# Fitting a minibinder to a Vibrio tail fiber assembly protein

How do you grip a surface where oily side chains sit right beside charged ones? That was the problem posed by this site on a Vibrio tail fiber assembly protein. A partner had to cover aromatic and aliphatic groups while accommodating the acids and bases around them.

The target: MKNVDVETPEAQIIHEQVYFGHGEKQITLIWNGISDKPDPEGDWIEMHGPKPIMGRYYADQDGTWKPLSQENYELEILQVDEVRRNAYFQFVSPLIEEAKIKRDLIKTPEAIAEAEELDRQTLAARLKIQQEHPWPKLPDSA

The starting binder, 94 residues long: SEAVRRLIREIQEAADRFAAEAQRAAAEGSARALEELEEAERRAAREQAEQIERDFPAGSPDRRQLERVLLILFGDLDQEGADYVVDILRRLRR

This is the structural model for those sequences.
Amino acid sequence: MKNVDVETPEAQIIHEQVYFGHGEKQITLIWNGISDKPDPEGDWIEMHGPKPIMGRYYADQDGTWKPLSQENYELEILQVDEVRRNAYFQFVSPLIEEAKIKRDLIKTPEAIAEAEELDRQTLAARLKIQQEHPWPKLPDSA
Amino acid sequence: SEAVRRLIREIQEAADRFAAEAQRAAAEGSARALEELEEAERRAAREQAEQIERDFPAGSPDRRQLERVLLILFGDLDQEGADYVVDILRRLRR
Repeated sequence: MKNVDVETPEAQIIHEQVYFGHGEKQITLIWNGISDKPDPEGDWIEMHGPKPIMGRYYADQDGTWKPLSQENYELEILQVDEVRRNAYFQFVSPLIEEAKIKRDLIKTPEAIAEAEELDRQTLAARLKIQQEHPWPKLPDSA
Repeated sequence: SEAVRRLIREIQEAADRFAAEAQRAAAEGSARALEELEEAERRAAREQAEQIERDFPAGSPDRRQLERVLLILFGDLDQEGADYVVDILRRLRR
């Protein structure tokens, strides 16, 4: 007859929880130490501890959760604004200018039809920029 | 401050109007109407920022409260409604 030791709950293997924060997104990830480690493509930061329960925090490069201060939130908004403005200049403004030339200077039926297609491309490009660069959200506790 | 509350309500109402008009112009597929709206929006944001600079000097308690409440308002707006407020914030930083 085999003797089997009964393990107590304290004897169960409990893996250390490892917390990751995302440098560009307001998300966190908990890794249990058992599954495949999260992708380290430079966007995930290993944190010294869990994200605080109350309020909103961002993952700083030093591995600490920093509260979204008014100044940090404002800087993040202005950074997104700059990226959006650069993208609009690069991808939207040329379409608008070409459509104006075709509609207002050339004016042939063919040019007007081309301007209408450029208008559709303009609206699609604007939407894509907004979707790729969403405005940051204010912390719930702020 | 009552002055701050009145101004924030004014800004919120303008942001909501611009967002509704932008959504309508986009739904109609009118890139020209959207461009004209954005020009009006920029003019309104400039005028609002100039009023804030006149009425709430940088560093004053009311100015700091206004800037905090503007960030709260910005966080509650949808993506289309936020453009007006961000333009105001950008102008105030400069």

Every structure and binding effect here was computed, and none was measured.

The binder's second helix lay against target I96, L123 and R126, while its third and fourth helices met target Y73, I77 and the loop residue W135. A script chose replacements in the binder, and each candidate was compared with the parent, the best design up to that point.

## R32→W and R90→M

Introducing R32→W and R90→M lowered the binder's predicted affinity. Binder R32 had sat near the like-charged target R103, while R90 had formed a salt bridge with target D81, close to R85. The candidate had no reliable pose. Losing that bridge may have outweighed any relief from repulsion, but the replacements were not tested separately.

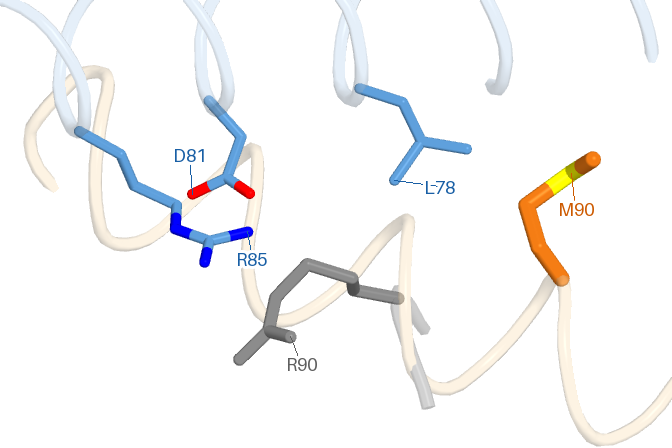
R90→M, overlaid on the parent's pose near target L78, D81 and R85, with the old side chain gray, the new one orange and target residues blue. Here and below, any dashes link polar atoms that lie close in one sampled model; the text counts only contacts that most of the models share.

## F74→A and Q79→G

What F74→A with Q79→G did to predicted binding was reduce it. Binder F74 had packed against target Y73, I77 and W135, and Q79 had hydrogen-bonded to target R84 and W135. Both replacements stripped away contacting atoms, so either could explain why this candidate found no clear placement.

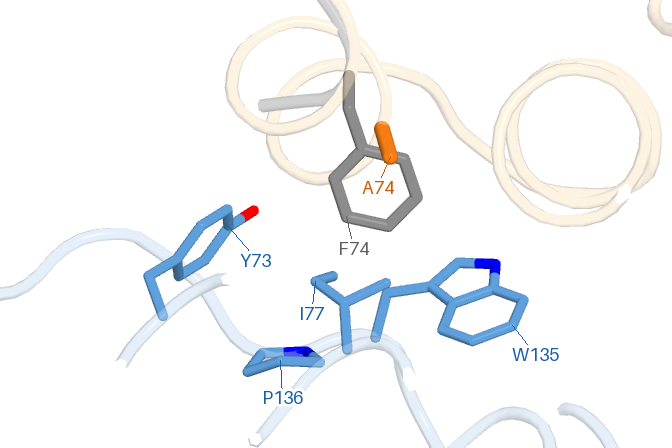
F74→A beside target Y73, I77 and W135.

## V86→M

After V86→M, the computed affinity was lower, and the pose was uncertain. The valine had nestled against target I77, D81 and W135. Methionine is also hydrophobic, but its longer chain probably suited that space less well.

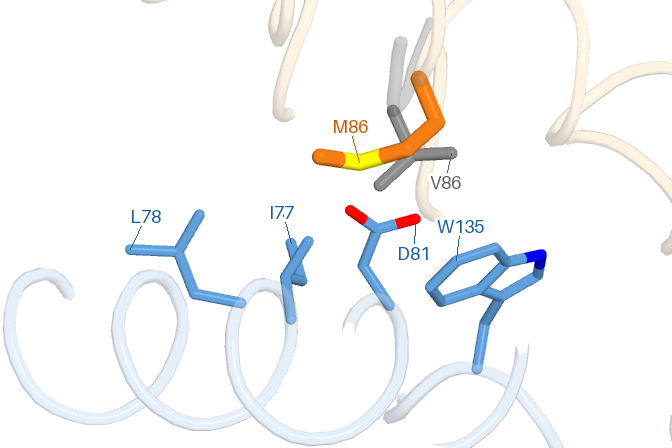
V86→M among target I77, D81 and W135.

## Q79→D

Introducing Q79→D raised the predicted affinity, and this candidate became the parent. Glutamine's hydrogen bond to target R84 gave way to a salt bridge. The aspartate also hydrogen-bonded to target Q130 and W135, although the packing on P134 and the backbone bonds with W135 were lost. Pairing a negative charge with the arginine plausibly paid for those losses.

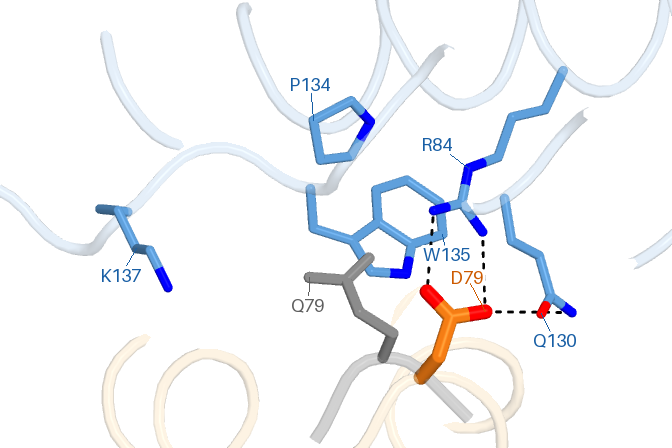
Q79→D with target R84, Q130, P134 and W135.

## L71→E

The effect of L71→E on modelled binding was to reduce it sharply. The leucine had rested on target Q70, Y73 and E74. No dependable pose emerged, but glutamate would have given up a hydrophobic contact and brought one acid close to another.

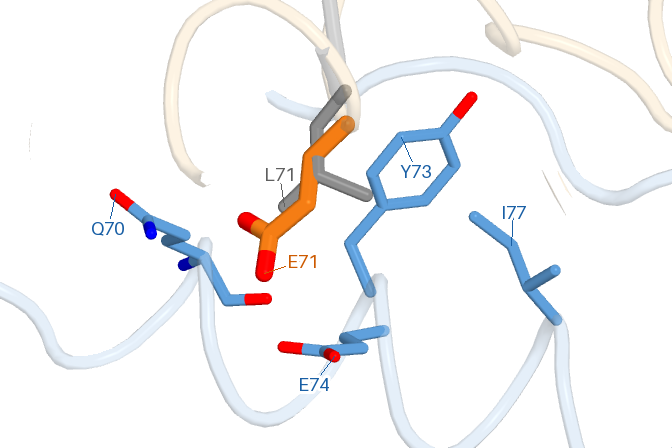
L71→E, overlaid on the parent's pose near target Q70, Y73 and E74.

## A26→E and F74→W

After A26→E and F74→W, the expected affinity was far lower, with no convincing pose. Binder A26, in the first helix, had made no lasting target contact, whereas F74 had lain against target Y73, I77 and W135. Crowding by the larger ring was a reasonable suspicion, though the pairing left the cause open.

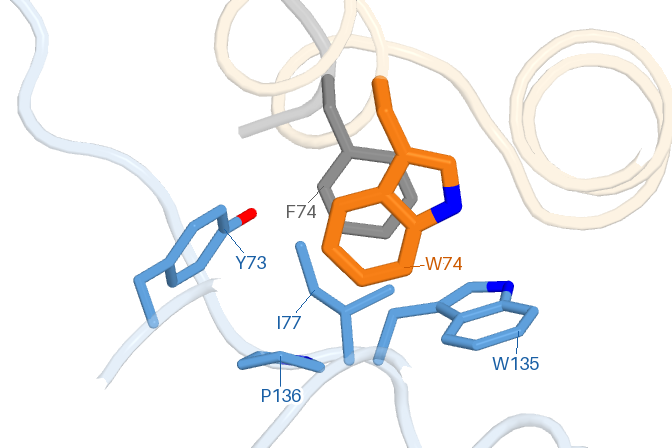
F74→W beside target Y73, I77 and W135.

## E35→R and R93→T

Introducing E35→R and R93→T greatly lowered the predicted affinity and left the placement unresolved. In the parent, E35 only grazed target I96 and K100, while R93 bridged to target E74 and packed on L78. Arginine near that lysine might have been repelled, and threonine could not keep the salt bridge. Either or both may have mattered.

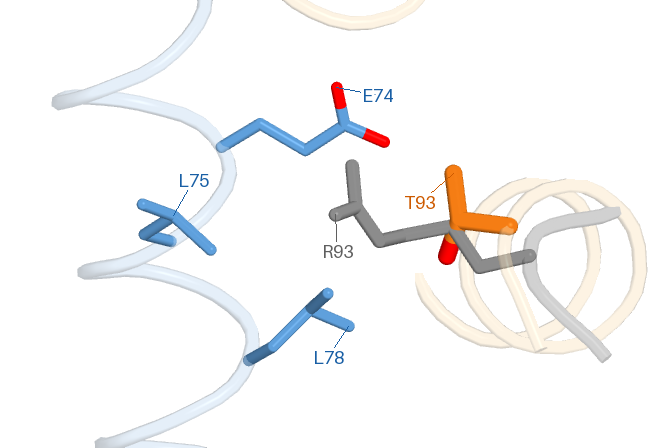
R93→T, overlaid on the parent's pose near target E74, L75 and L78.

## L71→I and A82→D

What L71→I with A82→D did to computed binding was weaken it severely, leaving no trustworthy pose. Isoleucine changed the branching of the side chain facing target Q70, Y73 and E74. Aspartate put a charge where alanine had touched target W135. Their effects could not be separated.

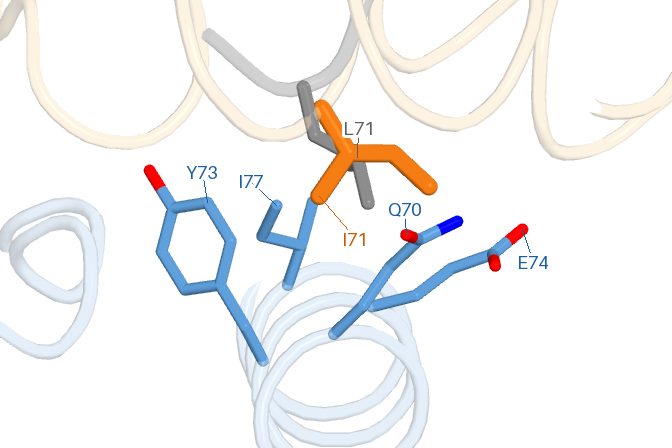
L71→I, overlaid on the parent's pose near target Q70, Y73 and E74.

## D79→W

After D79→W, the predicted affinity was much lower, and the binder could not be placed reliably. Tryptophan removed the acid that had paired with target R84 and hydrogen-bonded to Q130 and W135. Extra aromatic surface was apparently no substitute.

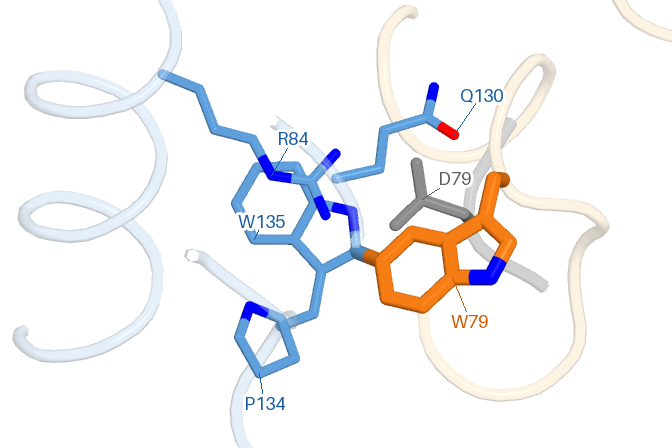
D79→W near target R84, Q130 and W135.

## L71→N

Introducing L71→N cut the modelled affinity steeply, with no settled pose. Asparagine is roughly leucine's size, but polar and uncharged. Since it fared badly too, charge repulsion alone seemed an incomplete explanation for the earlier glutamate result. Both likely sacrificed hydrophobic packing around target Y73.

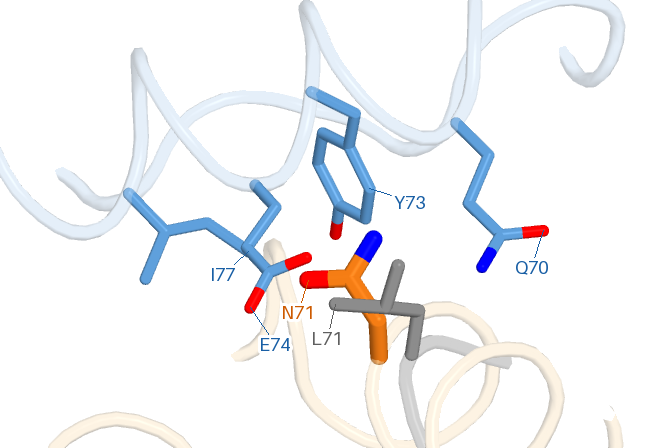
L71→N, overlaid on the parent's pose near target Q70, Y73 and E74.

## D79→A

The effect of D79→A on predicted binding was a large reduction, again without a clear pose. Alanine could hardly have crowded anything. Taken with the tryptophan result, this suggested that the aspartate's polar contacts, especially with target R84, were what mattered.

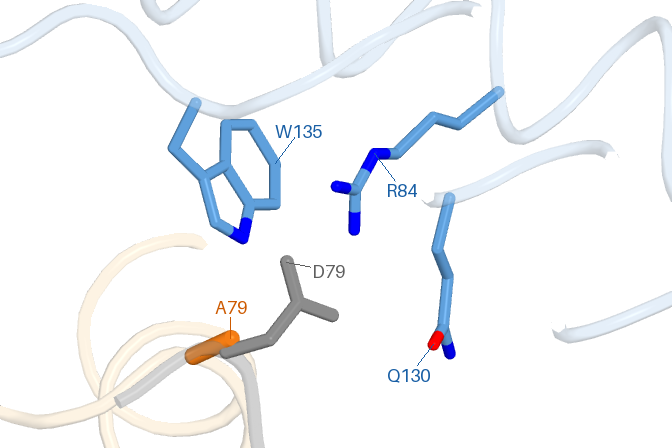
D79→A near target R84, Q130 and W135.

## G75→I

After G75→I, the computed affinity was lower and the pose doubtful. This glycine in the third helix had only brushed target Y73. Isoleucine may have lacked room, but so slight a contact did not explain the result.

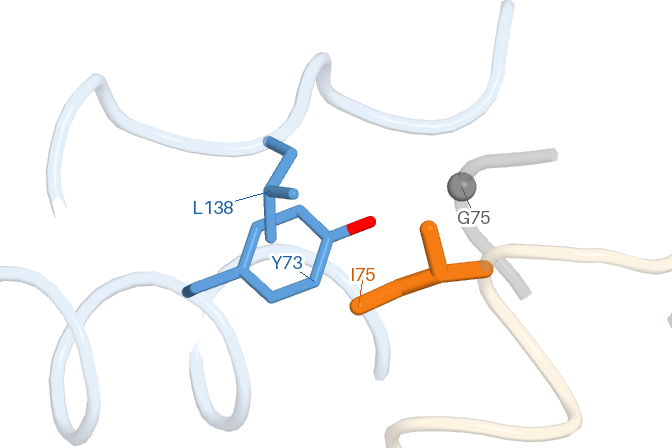
G75→I near target Y73 and L138.

## A82→P

Introducing A82→P markedly lowered the expected affinity, and no firm placement was found. The alanine had packed on target W135 from the fourth helix. Proline lacks a backbone amide hydrogen and may have distorted that helix where it met the ring.

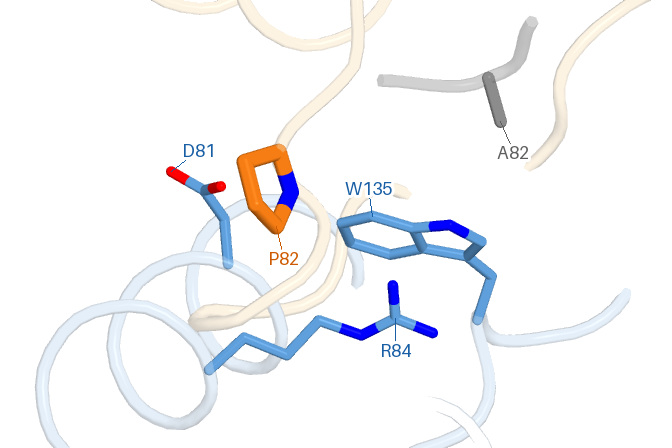
A82→P, overlaid on the parent's pose near target D81, R84 and W135.

## V86→F

What V86→F did to predicted binding was reduce it greatly, with no credible pose. Like methionine, phenylalanine was hydrophobic but larger than valine. Together they suggested limited room between target I77, D81 and W135.

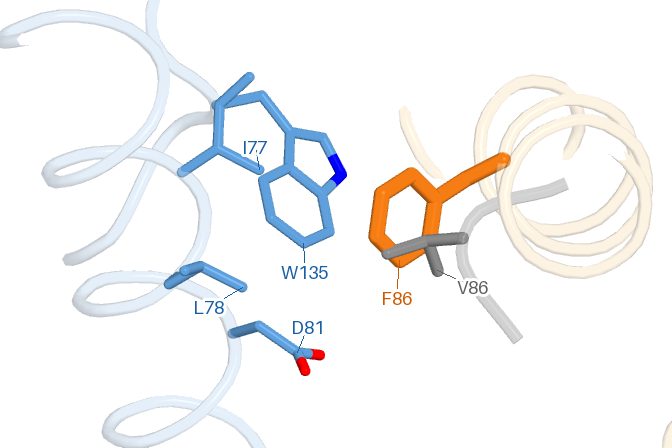
V86→F among target I77, D81 and W135.

## F74→Y

After F74→Y, the modelled affinity was far lower and the placement unreliable. This time the position changed alone, and by just a hydroxyl group. The patch formed by target Y73, I77 and W135 perhaps offered that group neither space nor a hydrogen-bonding partner.

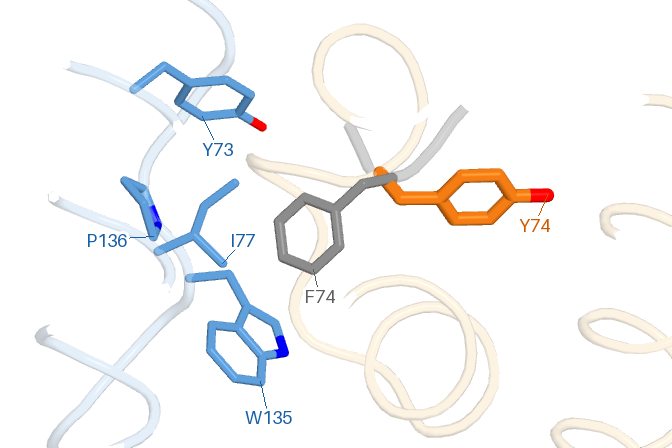
F74→Y, overlaid on the parent's pose near target Y73, I77 and W135.

## A31→R

Introducing A31→R sharply lowered the predicted affinity, leaving the pose undetermined. The alanine, in the second helix, had packed on target D119 and L123. Arginine might have paired with that aspartate, but it was probably too long, and target K100 and R103 carried positive charges nearby.

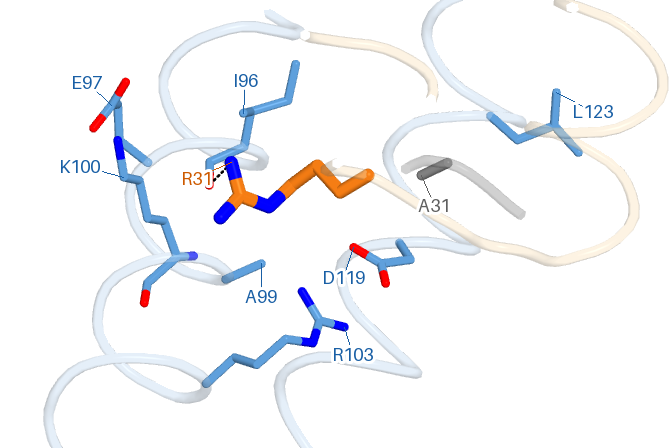
A31→R near target I96, K100, R103, D119 and L123.

## A31→V

What A31→V did to computed binding was improve it greatly, making this candidate the parent. Valine kept the contacts with target D119 and L123 and also reached I96 and T122. Elsewhere, binder L71 lost touch with target Q70. A compact, uncharged branch seemed to fill space that alanine had left empty.

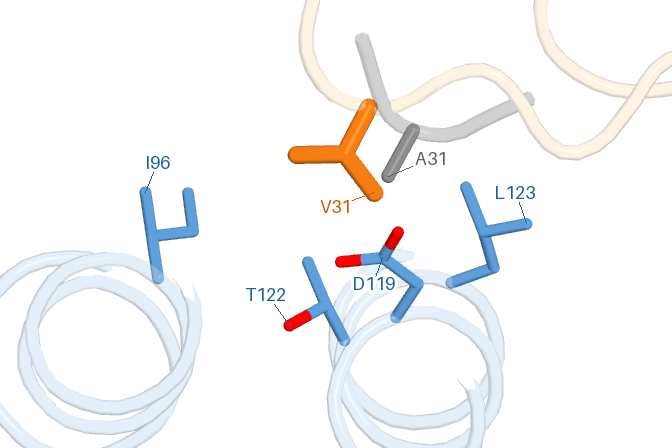
A31→V among target I96, D119, T122 and L123.

## Q12→R and D83→L

After Q12→R and D83→L, the predicted affinity was higher, and both replacements were kept. Binder position 12 made no sustained target contact before or after. D83 had only skimmed target R84 and W135, whereas leucine packed on W135. That made leucine the likelier contributor, though it was never tested alone.

Other contacts shifted too. Binder L71 regained target Q70, and D79 traded its hydrogen bonds to target Q130 and W135 for a backbone bond to W135. Binder R32 lost a salt bridge with target D104, and binder D87 came near the like-charged target D81.

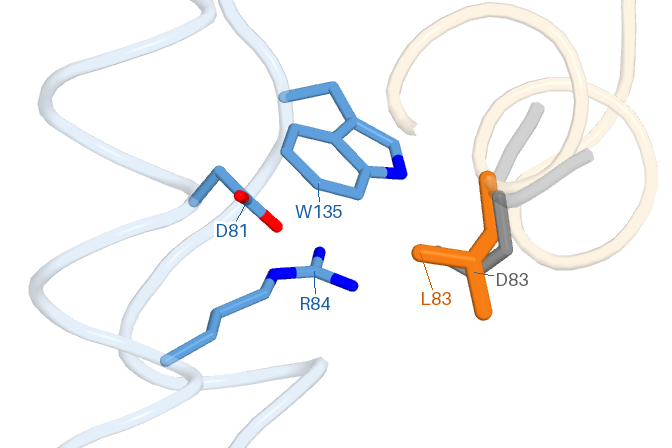
D83→L near target D81, R84 and W135.

## What the target wanted

The best design overall carried Q12→R, A31→V, Q79→D and D83→L. It had a confidently modelled interface and was predicted to bind far better than the start.

Its sequence: SEAVRRLIREIREAADRFAAEAQRAAAEGSVRALEELEEAERRAAREQAEQIERDFPAGSPDRRQLERVLLILFGDLDDEGALYVVDILRRLRR

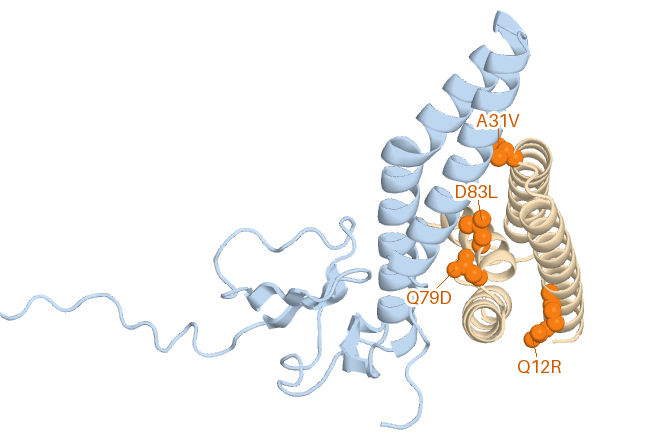
The final complex, with the target pale blue, the binder pale orange and the side chains that differ from the start as orange spheres.

The predictions favored closely fitted hydrophobic side chains on the binder: valine at 31 against target I96 and L123, leucine at 71 against Y73, phenylalanine at 74 against Y73, I77 and W135, and valine at 86 against I77 and W135. Leucine at 83 added cover for W135, on less direct evidence.

Among the charges, the clearest preference was for aspartate at binder position 79, opposite target R84. The final model also paired binder E35 with target K100, binder E38 and E80 with target R126, and binder R90 with target D81 and E82, though none of these was tested in isolation.

The predictions argued against polar residues at binder position 71, tyrosine at 74, larger side chains at 86, arginine at 31, isoleucine at 75, proline at 82 and removing the acid at 79. Overall, they favored snug hydrophobic packing bordered by complementary charges.